The target is a BolA family transcriptional regulator from Halobacteria, or possibly one domain of it: MESQEVSERIESEMPDADVEVVEEDHEDERSDGAHFGVVVVSDGFEGMSRVDRHRAVYDALGEAMGGEIHAVEIRARTHDEAEG

The starting antibody Fv, numbered sequentially along each chain, is: VH: QVQLTESGPGLVAPSQSLSITCTVSGFSLTIAGVHWVRQPPGKGLEWLVVIRLSGNTSYNSALKSRLSISKDNSKSQVFLKMNSLQTDDTAMYYCARHGSKSYWGQGTTLTVSS VL: DIELTQSPATLSVTPGDSVSLSCRASQSIINSLHWYQQKSHESPRLLIKYASTLLSGIPSRFSGSGSGTDFTLSINSVETEDFGMYFCQQMYKWPLTFGGGTKLEIK

The predicted pose of the binder on its target:
Amino acid sequence: MESQEVSERIESEMPDADVEVVEEDHEDERSDGAHFGVVVVSDGFEGMSRVDRHRAVYDALGEAMGGEIHAVEIRARTHDEAEG
Amino acid sequence: QVQLTESGPGLVAPSQSLSITCTVSGFSLTIAGVHWVRQPPGKGLEWLVVIRLSGNTSYNSALKSRLSISKDNSKSQVFLKMNSLQTDDTAMYYCARHGSKSYWGQGTTLTVSS
Amino acid sequence: DIELTQSPATLSVTPGDSVSLSCRASQSIINSLHWYQQKSHESPRLLIKYASTLLSGIPSRFSGSGSGTDFTLSINSVETEDFGMYFCQQMYKWPLTFGGGTKLEIK
Repeated sequence: MESQEVSERIESEMPDADVEVVEEDHEDERSDGAHFGVVVVSDGFEGMSRVDRHRAVYDALGEAMGGEIHAVEIRARTHDEAEG
Repeated sequence: QVQLTESGPGLVAPSQSLSITCTVSGFSLTIAGVHWVRQPPGKGLEWLVVIRLSGNTSYNSALKSRLSISKDNSKSQVFLKMNSLQTDDTAMYYCARHGSKSYWGQGTTLTVSS
Repeated sequence: DIELTQSPATLSVTPGDSVSLSCRASQSIINSLHWYQQKSHESPRLLIKYASTLLSGIPSRFSGSGSGTDFTLSINSVETEDFGMYFCQQMYKWPLTFGGGTKLEIK
């Protein structure tokens, strides 16, 4: 799975979100999935806990988690938090 | 200071194609997406299309077959193209930055008339 | 596509009156509803995001409420600068859509 497709899945479920994805290469030759760093900026996160924000992003990735996506490191912020 | 400025042909004949440019400053197209919205004279707002920072796009369902959007990050420009223009495409065309703050261009008027 | 229906189409009021503008969605959009103001010959200006969050610099006489399908923009004690068009917009599902607008005009 490519970074563009990861961002598209999140952007499809969160139209207000700004999404940046970086593929993190893993030198493990036996790994079947990709590792991604994901920054999601959405004012829909206002009033949400870190856990709930991460759950929303995981839910947007859906069945790709655990299959095509091996691991994801999420930073979920509002626009005000991202500016600070 | 964030600024968006639309530029277009002003007057176009029916059946021709539109090309409008949104030039942005004060932010990079690598950090924010841009929407196009139009408003016919005396009428409401109609969302057309977005190009996101990622390059991904979404289109108005009714206009998708006639619209395309692209950008050049190095020139800070977003391009809207619309084919097969008709008189009811006459409107003010705005570009706006995606996000939580209200950044809109001043708009550019397109008149479609023979 | 999610349809947004605004009512009334026109509100005629005297400065100092308090008003409420309605926006109804054709399906639940939770709280992903934004309110714009557009004065004559100007670009739209975002007033309220996510149904109830007032943007910085917007007067406190503006407020928003609602969730699901029914949303309200309220203006307590309308001032002369408030006359113009008001649009709701959903950002819940592609394609994005606007309501048809409510014109707030002087009586």

All structures and binding effects described here come from computation, not from measurement.

## Variant 1: light-chain L96E

Light-chain L96, in CDR-L3, just grazes P15 in a target loop. With L96E, predicted affinity decreases, and the complex cannot be modelled reliably. A carboxylate is probably a poor neighbour for a nonpolar proline ring, particularly on so acidic a target.

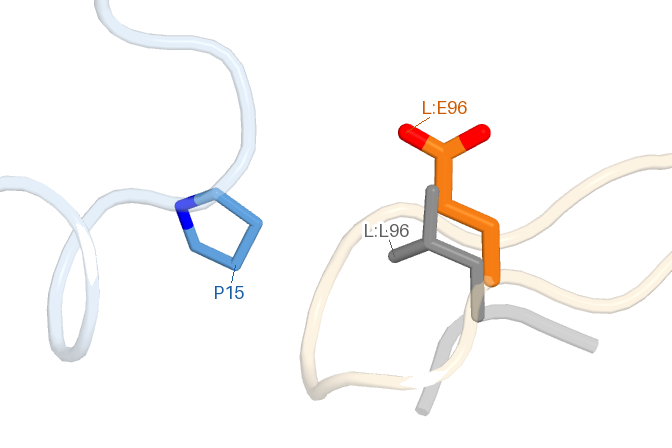
Light-chain L96E beside target P15, with the old side chain gray, the new one orange and target residues blue. In every panel, a dashed line is a polar contact in that particular model; the description keeps to bonds found in a majority of the models.

## Variant 2: heavy-chain L53W

Heavy-chain L53, in CDR-H2, rests against D18 on a target strand. Computed binding goes down with L53W. The placement of the antibody becomes uncertain, so I can only suggest that the rigid indole is too large to lie where the leucine does.

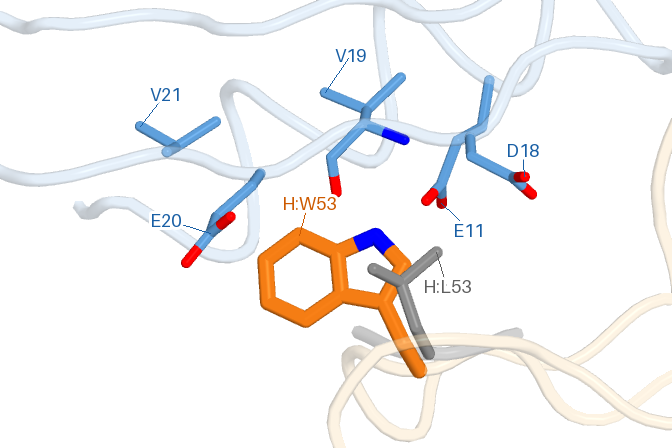
Heavy-chain L53W laid onto the earlier pose, with target E11 and D18 through V21.

## Variant 3: heavy-chain L53Y

L53Y replaces the same leucine next to target D18 with a smaller aromatic ring that carries a hydroxyl. The predicted effect is negative, again without a dependable model. Tyrosine could in principle hydrogen bond to the strand's acidic side chains, but the site seems to prefer an aliphatic shape.

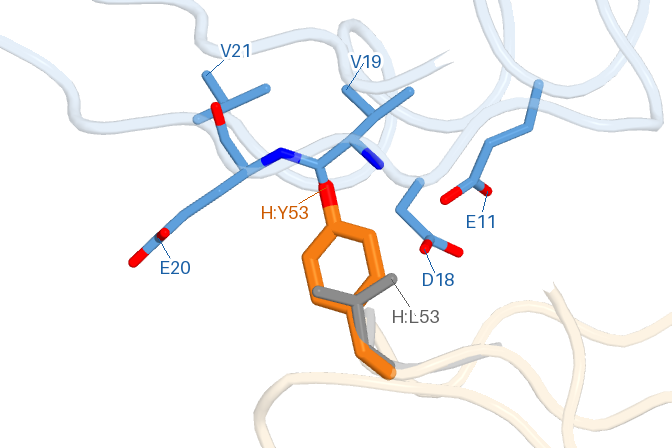
Heavy-chain L53Y laid onto the earlier pose, with target E11 and D18 through V21.

## Variant 4: heavy-chain R52L/L53F/K101G

Heavy-chain R52 lies against target E11, forming a salt bridge with it and a hydrogen bond to its backbone. Heavy-chain L53 contacts target D18, and K101 in CDR-H3 pairs with target E83. Under R52L/L53F/K101G, predicted affinity decreases and no clear binding mode emerges. Removing two salt bridges while adding an aromatic ring could account for this, though the three mutations cannot be separated.

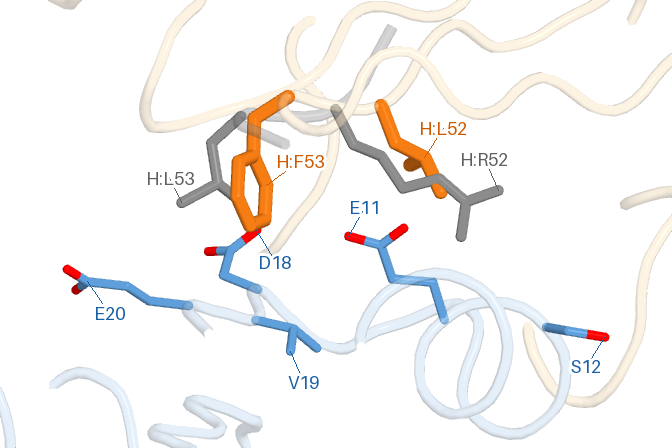
Heavy-chain R52L and L53F near target E11, S12, D18, V19 and E20.

## Variant 5: heavy-chain R52K/N56K/S100N

Alongside heavy-chain R52 and its hold on target E11, heavy-chain N56 hydrogen bonds to Q4, S7 and E11 and leans on Q4 and E8, all in one target helix. Heavy-chain S100 hydrogen bonds to target D43 and touches H79. R52K/N56K/S100N sends computed binding sharply down, leaving no trustworthy structure. The set adds positive charge against an acidic surface, so charge alone is evidently not enough, and hydrogen-bond geometry may matter more here.

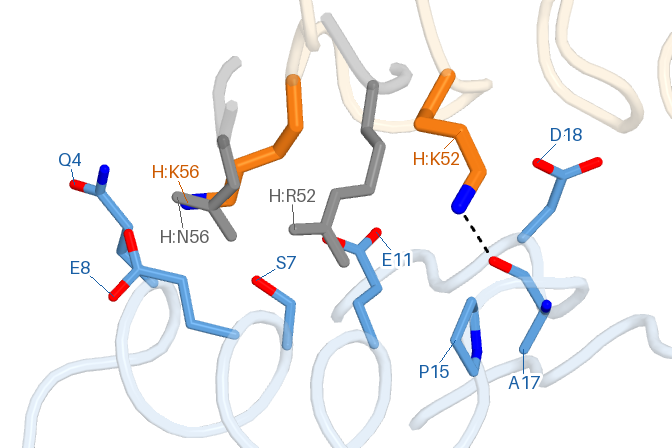
Heavy-chain R52K and N56K with target Q4, S7, E8, E11, P15, A17 and D18.

## Variant 6: heavy-chain L53T

L53T puts a short, β-branched residue in place of the heavy-chain leucine that meets target D18. Predicted affinity decreases. The threonine only brushes target V19, the antibody shifts, and heavy-chain N56 no longer nestles against target Q4. Taken with the aromatic variants, this suggests that leucine has about the reach and shape the strand needs.

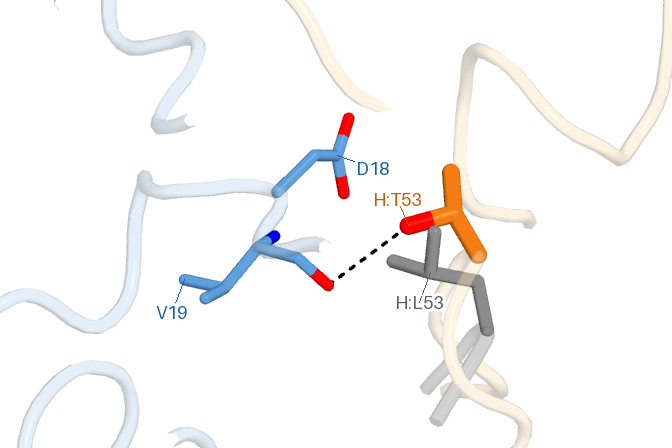
Heavy-chain L53T beside target D18 and V19.

## Variant 7: heavy-chain S54D with light-chain W94R/L96P

Heavy-chain S54 hydrogen bonds to target E11. Light-chain W94 covers target S12 and P15 and hydrogen bonds to the E11 backbone, while light-chain L96 sits at the edge of P15. The predicted effect of S54D/W94R/L96P is strongly negative, and the new side chains cannot be placed with confidence. An acid beside E11, a lost aromatic face and a proline constraining CDR-L3 could each contribute.

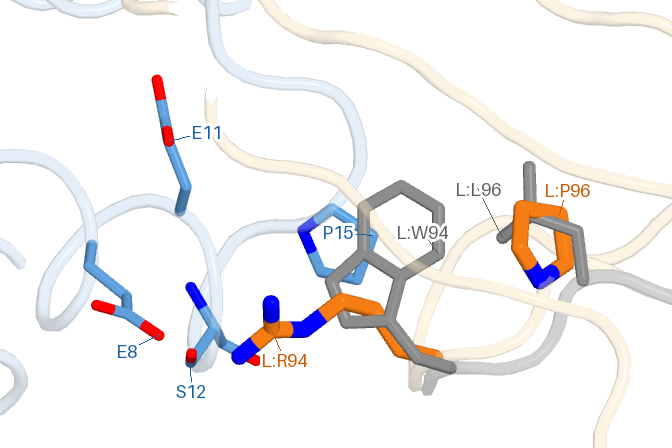
Light-chain W94R and L96P laid onto the earlier pose, with target E8, E11, S12 and P15.

## Variant 8: heavy-chain N56D

N56D keeps the shape of the heavy-chain asparagine that bonds to target Q4, S7 and E11, but turns its amide into a carboxylate. Computed binding goes down steeply, and no reliable complex is found. The likely cost is twofold: a hydrogen-bond donor disappears, and a negative charge arrives beside target E8 and E11.

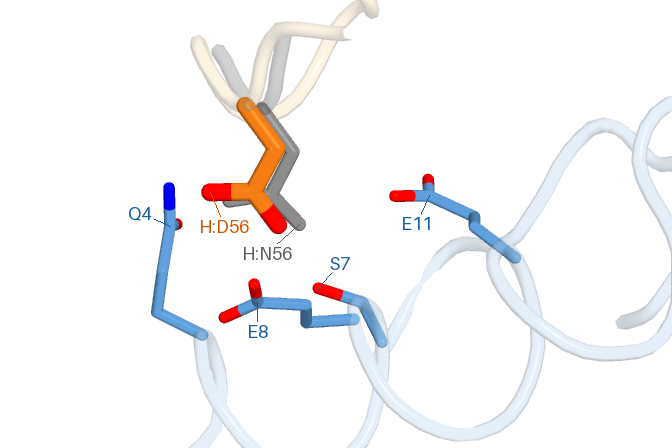
Heavy-chain N56D laid onto the earlier pose, with target Q4, S7, E8 and E11.

## Variant 9: heavy-chain R52N

R52N alters only the heavy-chain arginine that lies along target E11 and pairs with its charge. Predicted affinity decreases greatly, with the binding mode left unresolved. Asparagine is neutral and much smaller, so it probably replaces neither the salt bridge nor the broad contact with the glutamate. This variant cannot tell us which loss matters more.

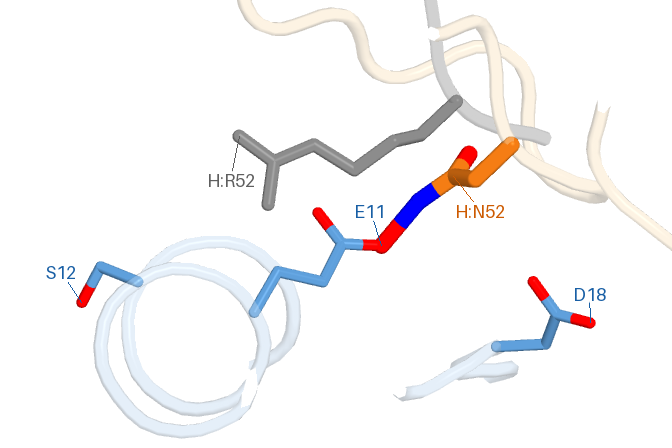
Heavy-chain R52N near target E11, S12 and D18.

## Variant 10: light-chain W94P

Light-chain W94 spreads its indole over target S12 and P15 and bonds to the backbone of E11. For W94P, the predicted effect is large and negative, and the modelled arrangement is too uncertain to read. Proline offers much less surface and restricts the CDR-L3 backbone, either of which could undo the fit at the end of the target helix.

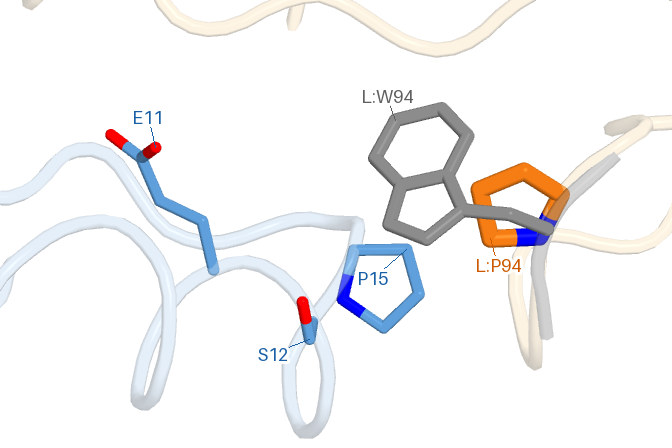
Light-chain W94P laid onto the earlier pose, with target E11, S12 and P15.

## Variant 11: heavy-chain S54K

S54K exchanges the heavy-chain hydroxyl bonded to target E11 for a long, positively charged side chain. Computed binding goes down, and there is no firm structure to inspect. Although lysine complements a glutamate in charge, it may be too long to reproduce serine's close-range bond.

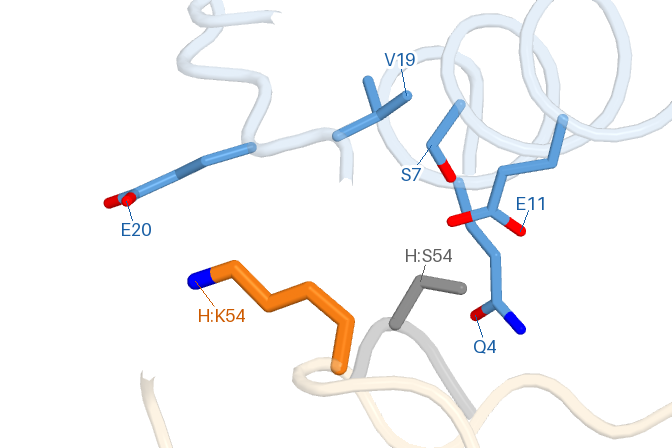
Heavy-chain S54K among target Q4, S7, E11, V19 and E20.

## Variant 12: heavy-chain S54Y

S54Y keeps a hydroxyl at this heavy-chain position, where serine bonds to target E11, but moves it to the tip of a ring. Predicted affinity decreases. The tyrosine lies against target S7 and V21 and hydrogen bonds to the V21 backbone. However, the E11 bond is gone and heavy-chain N56 loses its packing with target Q4, and the new contacts apparently do not make up the difference.

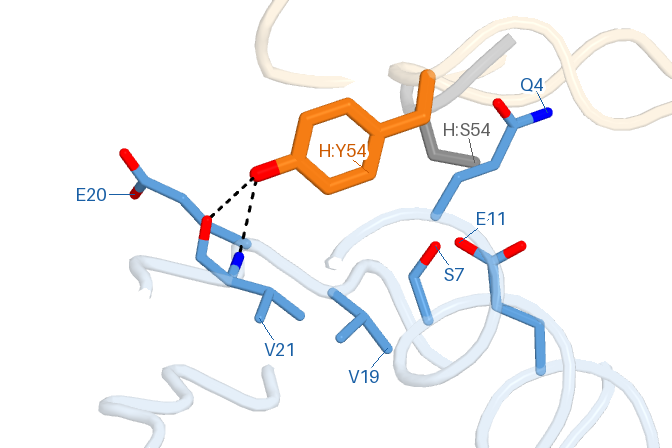
Heavy-chain S54Y among target Q4, S7, E11, V19, E20 and V21.

## Variant 13: heavy-chain S54D

Here S54D alone replaces the heavy-chain serine that bonds to target E11. The predicted effect is negative. The aspartate finds a hydrogen bond to target S7, and light-chain M91 gains contact with target P15, but the new carboxylate sits close to that of E11 and probably repels it. All three substitutions at this position point to a need for a small, neutral donor.

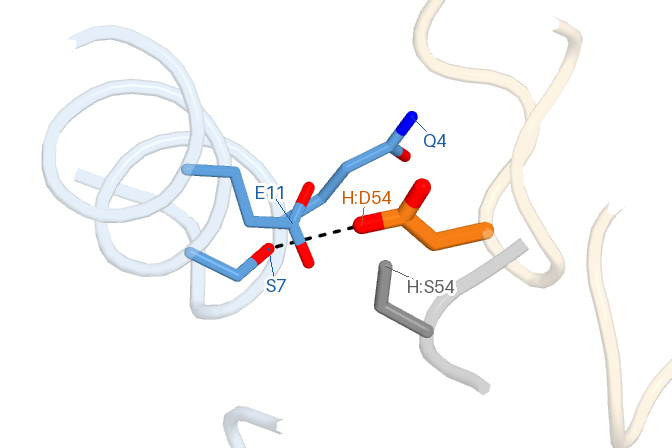
Heavy-chain S54D with target Q4, S7 and E11.

## Variant 14: heavy-chain L53F/S100G with light-chain Y50P

Heavy-chain L53 touches target D18, and heavy-chain S100 engages target D43 and H79. Light-chain Y50, in CDR-L2, lies across target D16, D43 and G44, hydrogen bonding to D16 and the G44 backbone. With L53F/S100G/Y50P, computed binding goes down and the docking is ambiguous. Losing the tyrosine's ring and hydroxyl is a plausible cause, but the other two mutations may share the blame.

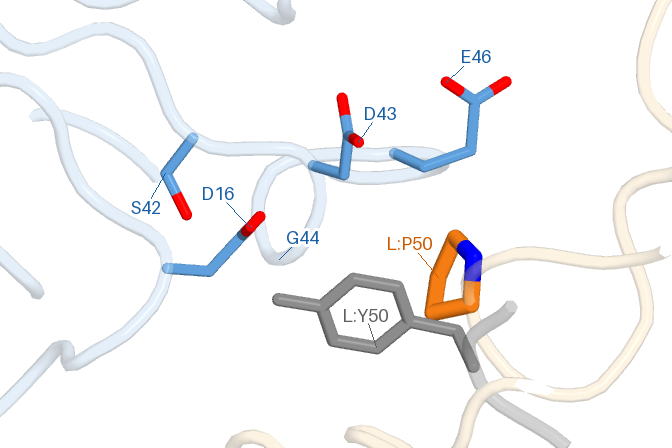
Light-chain Y50P near target D16, S42, D43, G44 and E46.

## Variant 15: heavy-chain H98F with light-chain M91I/W94A

Heavy-chain H98, in CDR-H3, rests on target D16 and hydrogen bonds to the backbone of P15 and D16. Light-chain M91 also contacts D16, and light-chain W94 covers target S12 and P15. H98F/M91I/W94A makes predicted affinity decrease markedly, and no convincing complex results. All three residues surround the same target loop, so removing the histidine's polar atoms and the indole together probably leaves it poorly held, though no single mutation is isolated.

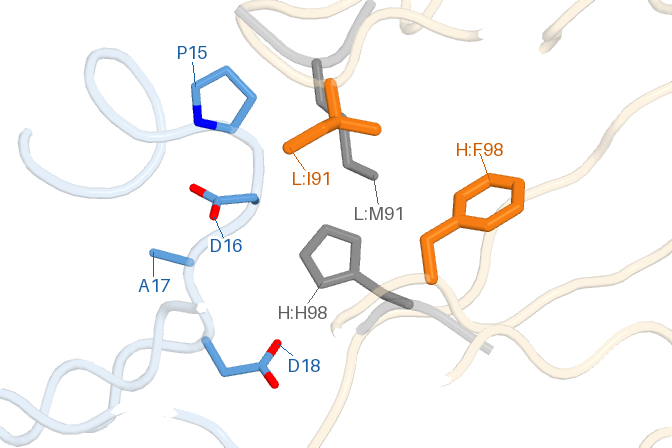
Heavy-chain H98F and light-chain M91I laid onto the earlier pose, with target P15 through D18.

## Variant 16: heavy-chain S100R

Heavy-chain S100 hydrogen bonds to target D43 and sits against H79. With S100R, predicted affinity increases, and this variant replaces the starting design as the running best. The arginine gives up the D43 bond but stays against H79 and forms salt bridges with D80 and E83 in the same target helix. Heavy-chain H98 also gains a hydrogen bond to the backbone of target A17. Arginine's length and charge probably let it use acids that serine cannot reach.

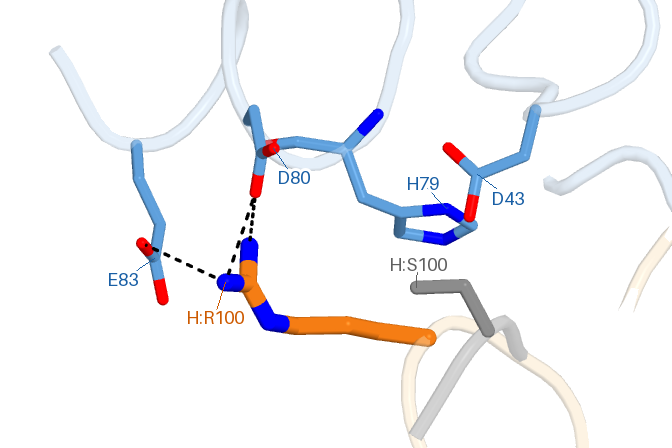
Heavy-chain S100R with target D43, H79, D80 and E83.

## Variant 17: light-chain W94F

On the running best, which carries heavy-chain S100R, W94F trims the light-chain ring that covers target S12 and P15 and bonds to the E11 backbone. Computed binding goes up, and the mutation is carried forward.

Phenylalanine keeps both packing contacts and loses the hydrogen bond. Light-chain M91 and L96 now close against target P15, and heavy-chain R52 bonds to its backbone. Meanwhile, heavy-chain H98 loses its bonds to the target P15 and A17 backbones, and heavy-chain L53 loses a contact with target V19. My reading is that the aromatic face matters more than the indole NH, and that a smaller ring lets its neighbours settle around the proline.

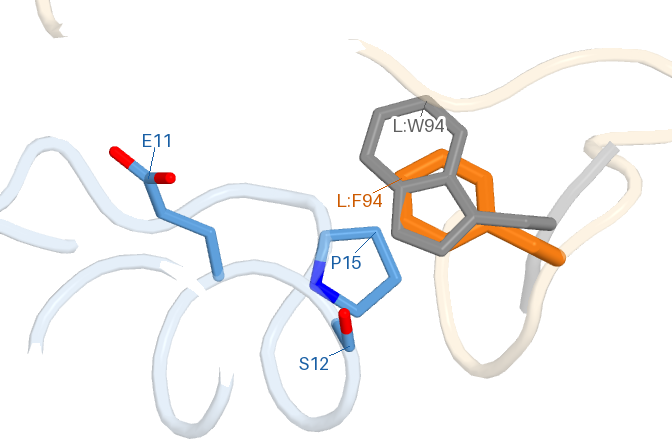
Light-chain W94F with target E11, S12 and P15.

## Variant 18: heavy-chain R52H/G55D with light-chain Y92R

In the running best, heavy-chain R52 lies against target E11 and hydrogen bonds to the backbone of P15 and A17, without its original salt bridge. Heavy-chain G55 skims target Q4, and light-chain Y92 is at the fringe of target E13 and P15. The predicted effect of R52H/G55D/Y92R is positive, and all three mutations are kept.

The histidine retains only the packing against E11, while heavy-chain D55 and light-chain R92 remain peripheral. Heavy-chain L53 extends its contact to target V19 and E20, but heavy-chain N56 loses its bond to target S7, and light-chain M91 draws away from target P15. These contacts do not clearly explain the gain, and no one mutation can be credited.

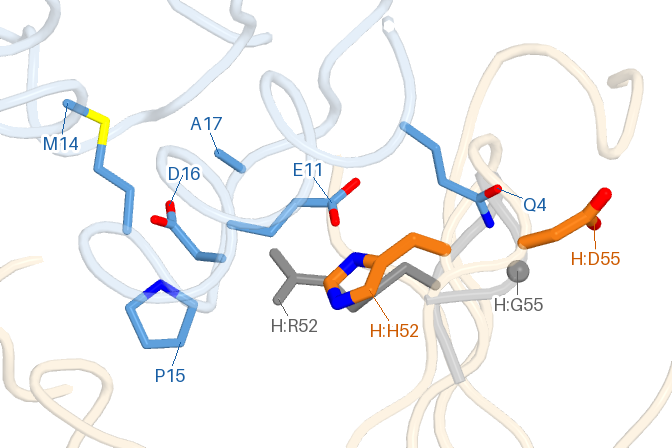
Heavy-chain R52H and G55D with target Q4, E11 and M14 through A17.

## What the target asks of a binder

The best design overall combines heavy-chain R52H/G55D/S100R with light-chain Y92R/W94F. Its interface is modelled with confidence, and its predicted affinity is far higher than that of the starting design.

Its sequence is: VH: QVQLTESGPGLVAPSQSLSITCTVSGFSLTIAGVHWVRQPPGKGLEWLVVIHLSDNTSYNSALKSRLSISKDNSKSQVFLKMNSLQTDDTAMYYCARHGRKSYWGQGTTLTVSS VL: DIELTQSPATLSVTPGDSVSLSCRASQSIINSLHWYQQKSHESPRLLIKYASTLLSGIPSRFSGSGSGTDFTLSINSVETEDFGMYFCQQMRKFPLTFGGGTKLEIK

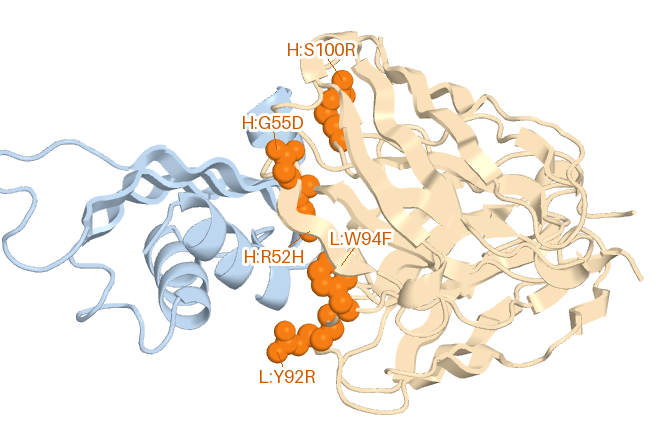
The whole final complex, with the target pale blue, the binder pale orange and side chains that differ from the start as orange spheres.

Along the target helix from Q4 to E11, the predictions favor compact, neutral hydrogen-bond donors, namely serine at heavy-chain 54 and asparagine at 56. Heavy-chain 52 needs a side chain that can lie against E11, whether arginine or, in the final combination, histidine. On the neighbouring target strand, D18 to E20, leucine at heavy-chain 53 outperforms both aromatic rings and the shorter threonine.

Around target S12 and P15, the models prefer an aromatic ring at light-chain 94, phenylalanine over tryptophan, supported by a nonpolar leucine at light-chain 96. Target D16 is enclosed by heavy-chain H98 and light-chain M91 and Y50, and the framework residue light-chain K49 pairs with target D43. These contacts persist from start to finish, although none of the four residues is tested alone.

Positive charge is most clearly favored at the target's H79, D80 and E83. In the final model, heavy-chain R100 lies against all three, while heavy-chain R97 forms a salt bridge with E83 and heavy-chain Y103 hydrogen bonds to it.

The predictions argue against acids at heavy-chain 54 and 56 or light-chain 96, although one is accommodated at the peripheral heavy-chain 55. They also disfavor shrinking heavy-chain 52 to asparagine, stripping the ring from light-chain 94, and adding lysine at heavy-chain 54 simply because the target is acidic.